This site, on the RNase III domain of Ribonuclease 3 from Symbiobacterium thermophilum, presents a mixed chemical problem. Its helices expose hydrophobic side chains alongside acidic and basic ones, and its loops offer backbone groups for hydrogen bonding. A binder has to cover the nonpolar surface without leaving the polar groups buried and unpaired.

Target sequence: RAWCAEALGYEFRDESLLLEALTHTTYANEHPRARANERLEFLGDSVLGMVIAAHLYERYPDLPEGELTKIRAAVVCEPSLAERARVLGIGRHMRFGRGEAVSGRDRDSTLSDAFEAVVGALYLDGG

Starting design, an 83-residue helical minibinder: MEEIYERNERRLERLWREHAREGPYVIIALLIGYMALERLGREALERAESEEELEAFFDELMDFAESLVEFAMRLQRARRAAQ

Backbone model:
Amino acid sequence: RAWCAEALGYEFRDESLLLEALTHTTYANEHPRARANERLEFLGDSVLGMVIAAHLYERYPDLPEGELTKIRAAVVCEPSLAERARVLGIGRHMRFGRGEAVSGRDRDSTLSDAFEAVVGALYLDGG
Amino acid sequence: MEEIYERNERRLERLWREHAREGPYVIIALLIGYMALERLGREALERAESEEELEAFFDELMDFAESLVEFAMRLQRARRAAQ
Repeated sequence: RAWCAEALGYEFRDESLLLEALTHTTYANEHPRARANERLEFLGDSVLGMVIAAHLYERYPDLPEGELTKIRAAVVCEPSLAERARVLGIGRHMRFGRGEAVSGRDRDSTLSDAFEAVVGALYLDGG
Repeated sequence: MEEIYERNERRLERLWREHAREGPYVIIALLIGYMALERLGREALERAESEEELEAFFDELMDFAESLVEFAMRLQRARRAAQ
């Protein structure tokens, strides 16, 4: 989609991955062929964690694990994920079920999940 | 002090424009850089007692972001080599 190229600087080869990432479980419950973003969120969480953890490990070889964990948690947390999702406009492009469409676009948990799902989609599509 | 934040935000924008096309790992690294700027940079604005302290903090933050992008470029190259 045109929004994705502008916002992320990336053109998806398989646009169905992006569509899945933007699909809230309430929409999938109402549309039998749609997949909710929960599996992509699971993958995206691990991808983010790997990238930042591996870099922290390499960059700060003398810091104890507890300090590395604090840095990762300070940077990669629900408020930061949600804020980044808002800047990108993710909420406006998500699909919601009828009961969720009004309020869900701005909920931190919803936006952070979608952000992680988009990361998972980027990982799978990119190569 | 707000101007120092904005100057470093523009540094990160330039890094994005230069490198985002290299692939998904690099885009992910740049997104982490923005999250770090937004979380740690805002906290530093509230805590810093001088512009020099703030500038030193942002220099370290941008060095972290640049090294993260370099790390991601290595990951991206390794992924392509495995294909």

All structures here are computed models, so every effect on binding is a prediction rather than a measurement.

Binder helix 2 lies across the hydrophobic surface around target V51, V75 and F115, while helix 3 runs past target H55, E58 and R59. Edits always refer to the binder. Each mutant is built on and compared with the baseline, the best design so far.

## Mutant 1: Y25L, F64W

Y25L with F64W scores above the starting design. On helix 2, leucine keeps the contact with target Y123 but gives up M50 and V51. On helix 3, tryptophan retains target H55, L56 and Y60 and also reaches I52, while binder M35 gains target V75 and V76. Broader hydrophobic coverage may explain the gain, though neither edit is isolated. Both enter the baseline.

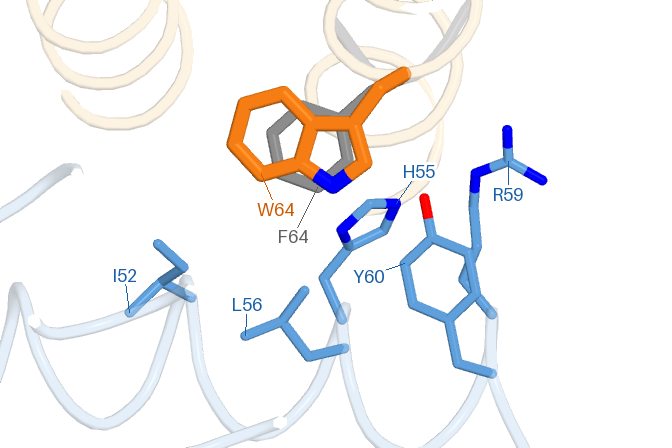
F64W near target I52, H55, L56 and Y60, with the old side chain gray, the new one orange and target residues blue. In every panel, a dashed line is a polar contact in that particular model; some don't hold up in repeat predictions, and the text doesn't count them.

## Mutant 2: Q76H

Q76H is predicted to destabilize the complex. The helix 3 glutamine donates a hydrogen bond to the backbone of target G127, whereas histidine finds no lasting partner. Its shorter, stiffer side chain probably cannot reach the same position, and a new hydrogen bond from binder W64 to target H55 does not compensate.

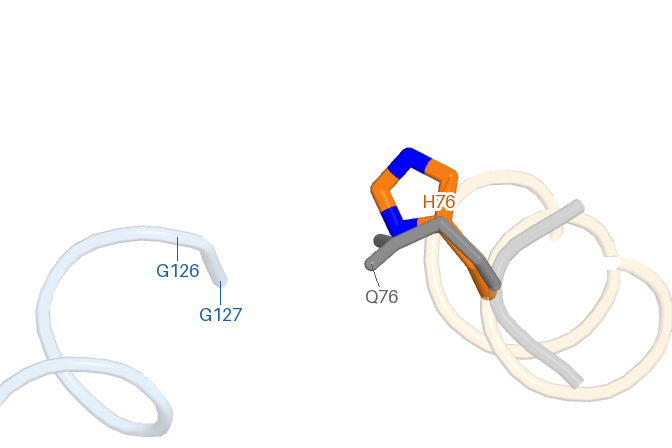
Q76H beside target G126 and G127.

## Mutant 3: R74Y

R74Y scores below the baseline. Arginine on helix 3 forms a salt bridge with target E58, and the uncharged tyrosine makes no consistent contact in its place. Loss of this charge pair is the likeliest cause, although binder M35 also withdraws from target V75 and V76.

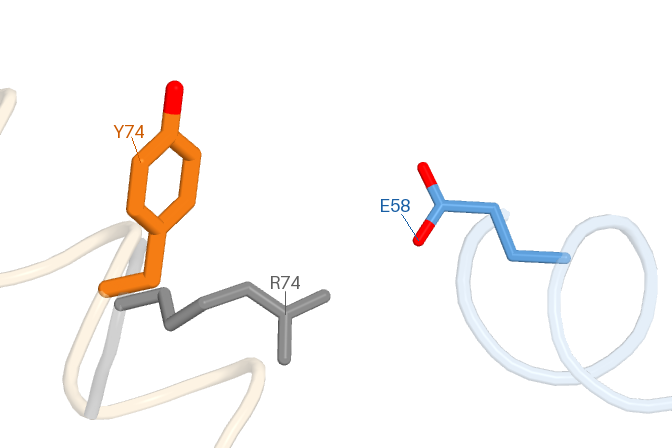
R74Y beside target E58.

## Mutant 4: A36Y

With A36Y, the design falls below the baseline. The helix 2 alanine rests against target V75, and tyrosine extends that contact to I71. However, binder M35 loses target S80 and binder W64 loses target I52, which suggests that the bulky ring disturbs the surrounding fit.

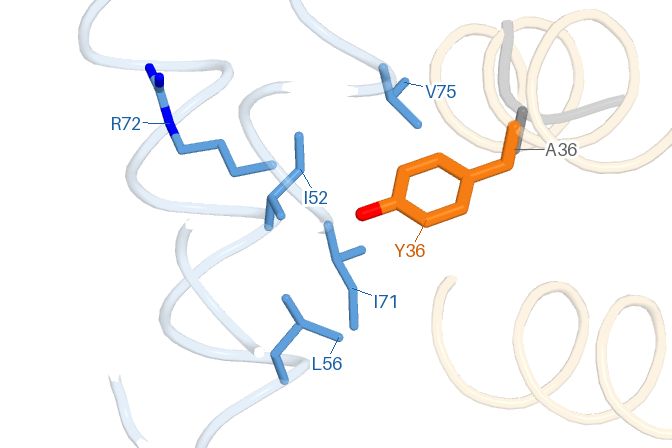
A36Y among target I52, L56, I71, R72 and V75.

## Mutant 5: P24T, L31Q, S67H

Together, P24T, L31Q and S67H are predicted to stabilize the complex. Threonine keeps proline's contacts with target Y10, L122 and G126 and adds a hydrogen bond to the L122 backbone. Glutamine stays against target F115 and hydrogen bonds to R84, which leucine could only touch. Histidine trades serine's hydrogen bonds to target H55 and R59 for packing against R59.

Binder I28 also gains target V47 and L122. The new polar partners on helix 2 are a plausible source of the gain, but the credit cannot be divided. All three edits are carried forward.

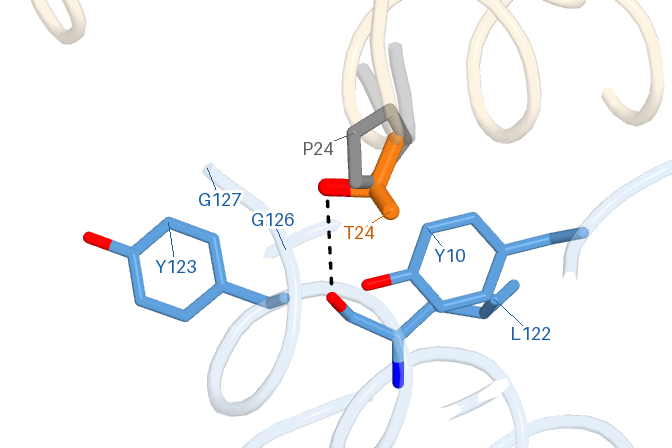
P24T near target Y10, L122, Y123, G126 and G127.

## Mutant 6: I28F, L40V

The I28F and L40V pair scores below the baseline. Phenylalanine adds target Y123 to isoleucine's contacts with V47, V119 and L122, but binder T24 loses its hydrogen bond to target L122 and binder I27 leaves target Y10. The ring may be crowding this end of helix 2. At the other end, valine only grazes target A74 and V75, where leucine lay against V75.

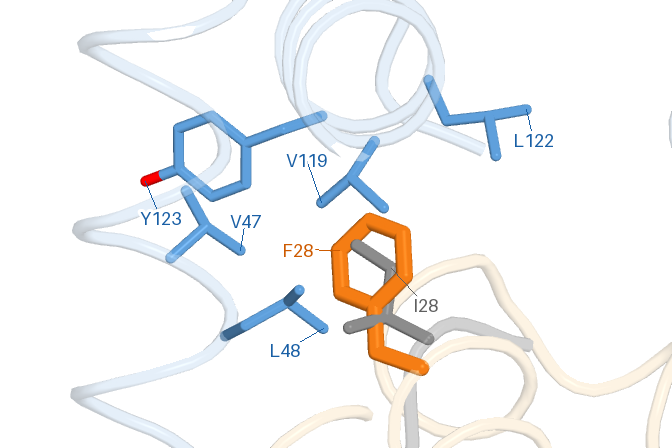
I28F among target V47, L48, V119, L122 and Y123.

## Mutant 7: D63N, L75A, R80V

Combining D63N, L75A and R80V is predicted to destabilize the complex. Each edit weakens or removes a helix 3 interaction. Neutral asparagine cannot keep the salt bridge with target R59, alanine falls short of target M50, and valine cannot replace arginine's hydrogen bond to the target G127 backbone. Any of these losses could contribute.

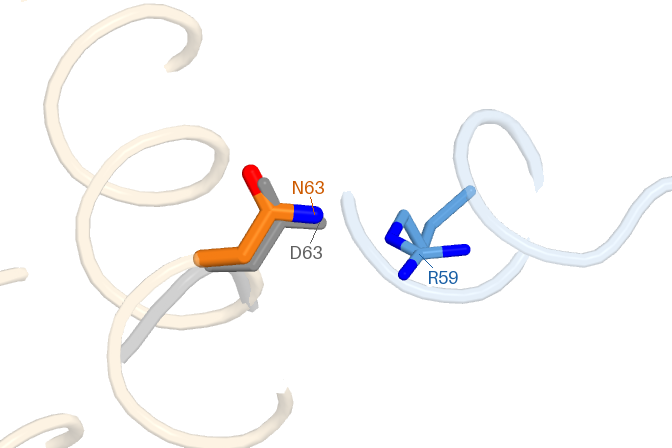
D63N beside target R59.

## Mutant 8: L40V, H67W

L40V with H67W scores below the baseline. The shorter valine shifts from target V75 to A74, while tryptophan lies against target R59 as histidine does. The larger ring gains no new partner, but these small contact changes do not clearly explain the decline.

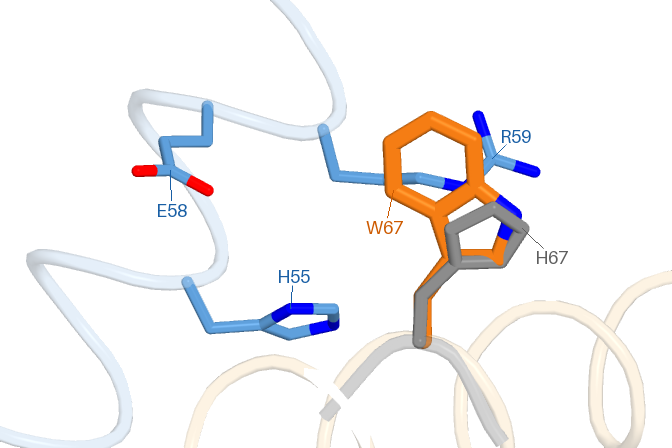
H67W near target H55, E58 and R59.

## Mutant 9: A29Y, Q76T

A29Y with Q76T scores far below the baseline. Tyrosine presses against target V51, which the helix 2 alanine only brushes, and threonine loses glutamine's hydrogen bond to the target G127 backbone. Binder W64 loses target I52 and its backbone-mediated hydrogen bond with H55, and binder L75 leaves target M50. This pattern suggests that the tyrosine pushes helix 3 out of place, although Q76T may share responsibility.

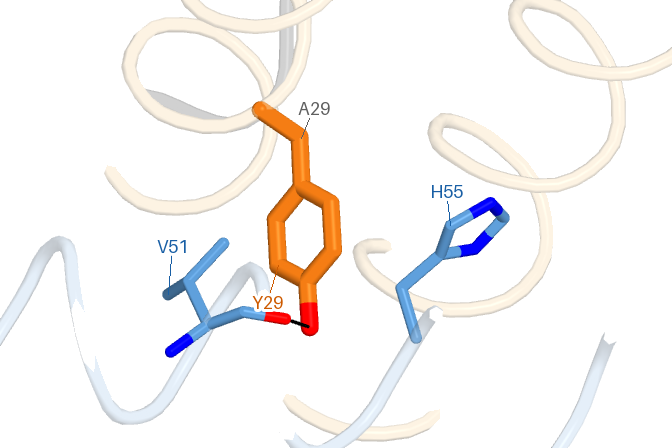
A29Y near target V51 and H55.

## Mutant 10: E38K, R39T

E38K with R39T scores about level with the baseline. The helix 2 glutamate pairs with target R84 but sits close to the like-charged E83. Lysine pairs with E83 instead, exchanging one salt bridge for another. Threonine contacts target A74 and V75 in place of arginine's C77 and S80. The exchanges may roughly balance, and neither edit is kept.

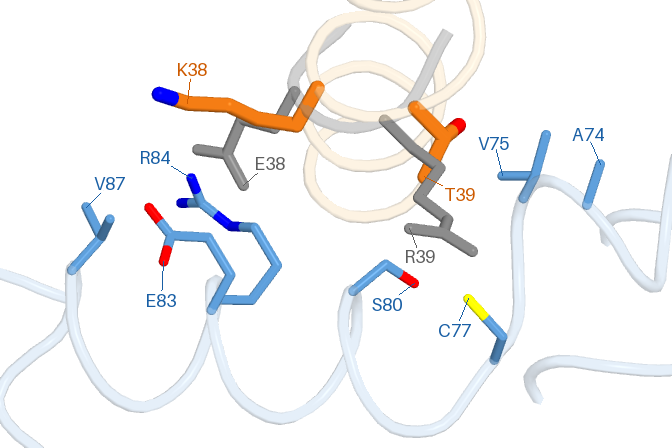
E38K and R39T near target A74, V75, C77, S80, E83 and R84.

## Mutant 11: E38Q, W64F

E38Q with W64F leaves predicted stability essentially unchanged. Glutamine rests against target E83 without charge repulsion, but forfeits the salt bridge to R84. Phenylalanine retains target H55, L56 and Y60, losing I52 and the side-chain hydrogen bond to H55. Either the edits offset each other or tryptophan's extra contacts matter little. The baseline stays.

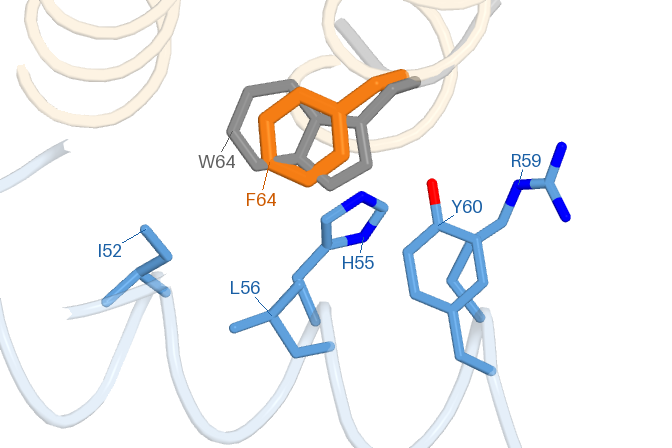
W64F among target I52, H55, L56, R59 and Y60.

## Mutant 12: F71Y, R79Q

F71Y and R79Q together are predicted to destabilize the complex. Tyrosine keeps target A54 but loses phenylalanine's contact with H55. Arginine, near the end of helix 3, donates hydrogen bonds to the backbone of target Y123, G126 and G127, whereas the shorter glutamine only skims Y123. Losing that network is a plausible cost, though it is not tested alone.

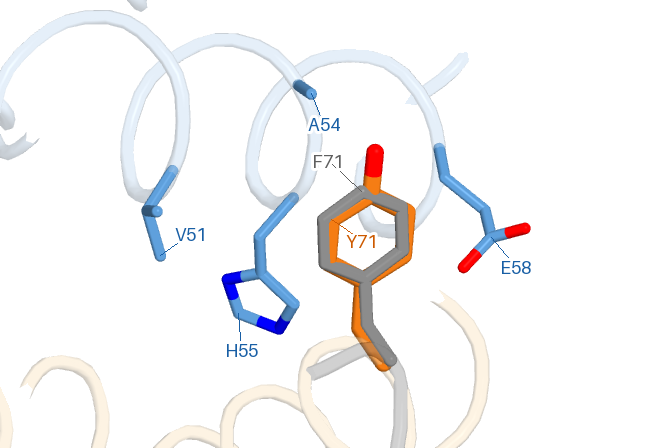
F71Y near target V51, A54, H55 and E58.

## Mutant 13: Q31M, W64Y, R80H

The combination of Q31M, W64Y and R80H scores below the baseline. Methionine keeps target F115 and adds L122 but gives up the hydrogen bond to R84. Tyrosine loses target I52 and the hydrogen bonding with H55, and histidine loses arginine's bond to the target G127 backbone. New contacts from binder H67 to target H55 and E58 apparently fail to cover the combined losses.

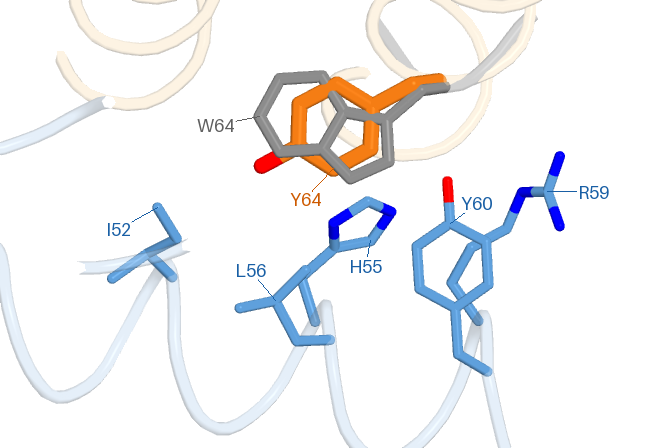
W64Y among target I52, H55, L56, R59 and Y60.

## Mutant 14: M35I, L68M

M35I with L68M is predicted to destabilize the complex. Flexible methionine on helix 2 spans target V75, V76, S80, L81 and R84. Branched isoleucine keeps V75 and R84 and adds F115 but misses the rest, and binder R39 leaves target C77 and S80. Since position 68 contacts target H55 in both designs, M35I is the likelier cause.

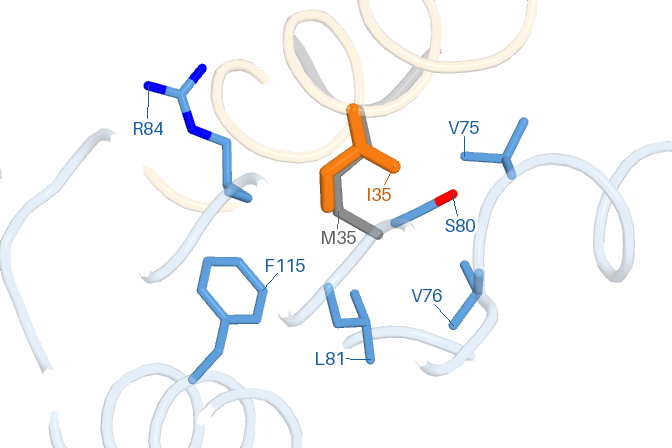
M35I among target V75, V76, S80, L81, R84 and F115.

## Mutant 15: Q31W

Q31W scores about the same as the baseline. Tryptophan spreads over target L8, L88, F115, V118, V119 and L122 but sacrifices the hydrogen bond to R84. Binder I28 also loses target V47, and binder M35 loses target V75 and V76. The added hydrophobic burial seems only to repay these costs, and glutamine stays.

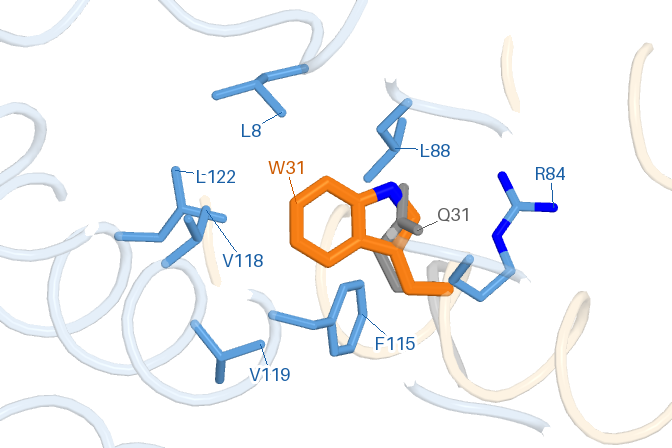
Q31W among target L8, R84, L88, F115, V118, V119 and L122.

## Mutant 16: F71V

F71V is predicted to stabilize the complex. Valine preserves the contacts with target A54 and H55 using much less bulk. Nearby, binder H67 gains packing and a hydrogen bond with target H55, and binder W64 gains a hydrogen bond to target Y60. Removing the ring may let helix 3 settle more favorably, even though binder I28 and M35 shed some hydrophobic contacts. The edit joins the baseline.

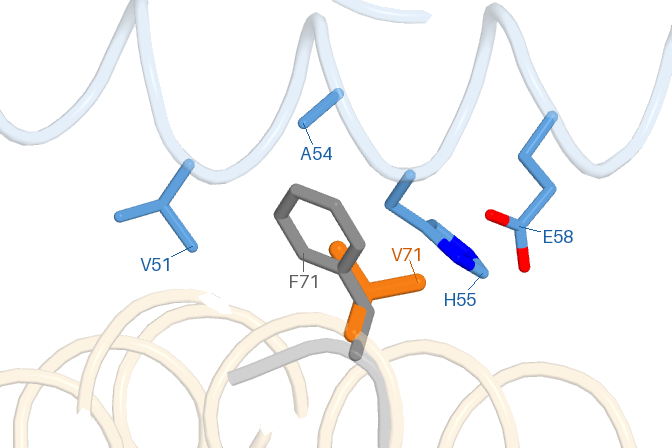
F71V near target V51, A54, H55 and E58.

## Mutant 17: R39L, H67W

With R39L and H67W, the design scores far below the baseline. Arginine lies against target C77 and S80, while leucine makes only glancing contact with A74, V75 and C77. In this baseline, binder H67 hydrogen bonds to target H55 and E58. Tryptophan touches H55 and R59 but makes neither bond, and binder E60 loses its salt bridge with target R59. Disruption of this polar network probably contributes, though R39L may too.

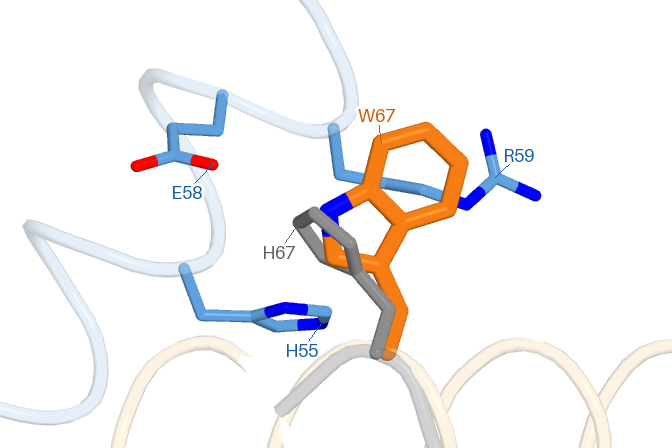
H67W beside target H55, E58 and R59.

## Mutant 18: Y34E

Y34E makes no appreciable difference to predicted stability. Glutamate keeps the helix 2 tyrosine's contact with target R84 and adds a salt bridge, while binder W16 loses target L8. Target R84 already has polar partners in binder Q31 and E38, so another may add little. The edit is not kept.

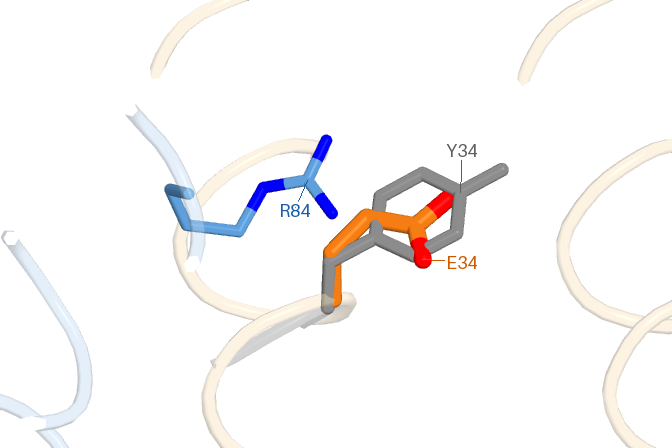
Y34E beside target R84.

## The final design

The best design overall is mutant 16, which carries P24T, Y25L, L31Q, F64W, S67H and F71V. It scores far above the starting design, and its interface is predicted with confidence.

Final sequence: MEEIYERNERRLERLWREHAREGTLVIIALQIGYMALERLGREALERAESEEELEAFFDELMDWAEHLVEVAMRLQRARRAAQ

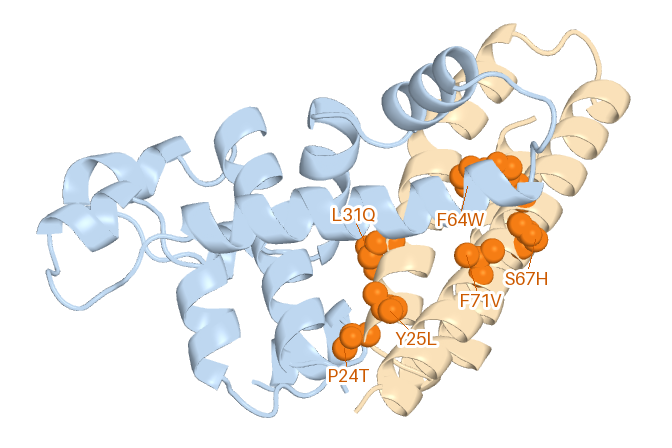
The final complex, with the target pale blue, the binder pale orange and side chains that differ from the start shown as orange spheres.

## What the predictions favor

On helix 2, the predictions favor medium-sized hydrophobic side chains: binder I28 against target V119 and L122, I32 against target L48, V51 and I52, M35 against target S80 and L81, and L40 against target V75. Binder positions 29 and 36 appear best kept small. Binder T24 supplies a hydrogen bond to the target L122 backbone, and position 31 accepts either glutamine paired with target R84 or a broadly buried tryptophan.

On helix 3, the favored arrangement surrounds target H55 with an aromatic residue at binder position 64, a hydrogen-bonding histidine at 67 and a compact valine at 71. Binder R74 provides a positive partner for target E58, and binder E60 a negative one for target R59. Long hydrogen-bond donors at binder 76, 79 and 80 suit the backbone around target Y123 to G127, although only R79 holds that contact in the final model. Of these helix 3 preferences, only Q76, R74 and V71 are supported by single edits.

The predictions argue against tyrosine at binder 29 or 36, tryptophan at 67 and phenylalanine at 28, with only position 36 tested alone. They also disfavor removing the partner of target E58 or shortening the donors that reach the target backbone. Extra bulk or an extra salt bridge is not enough in itself, and a new contact is best judged together with what its neighbors lose.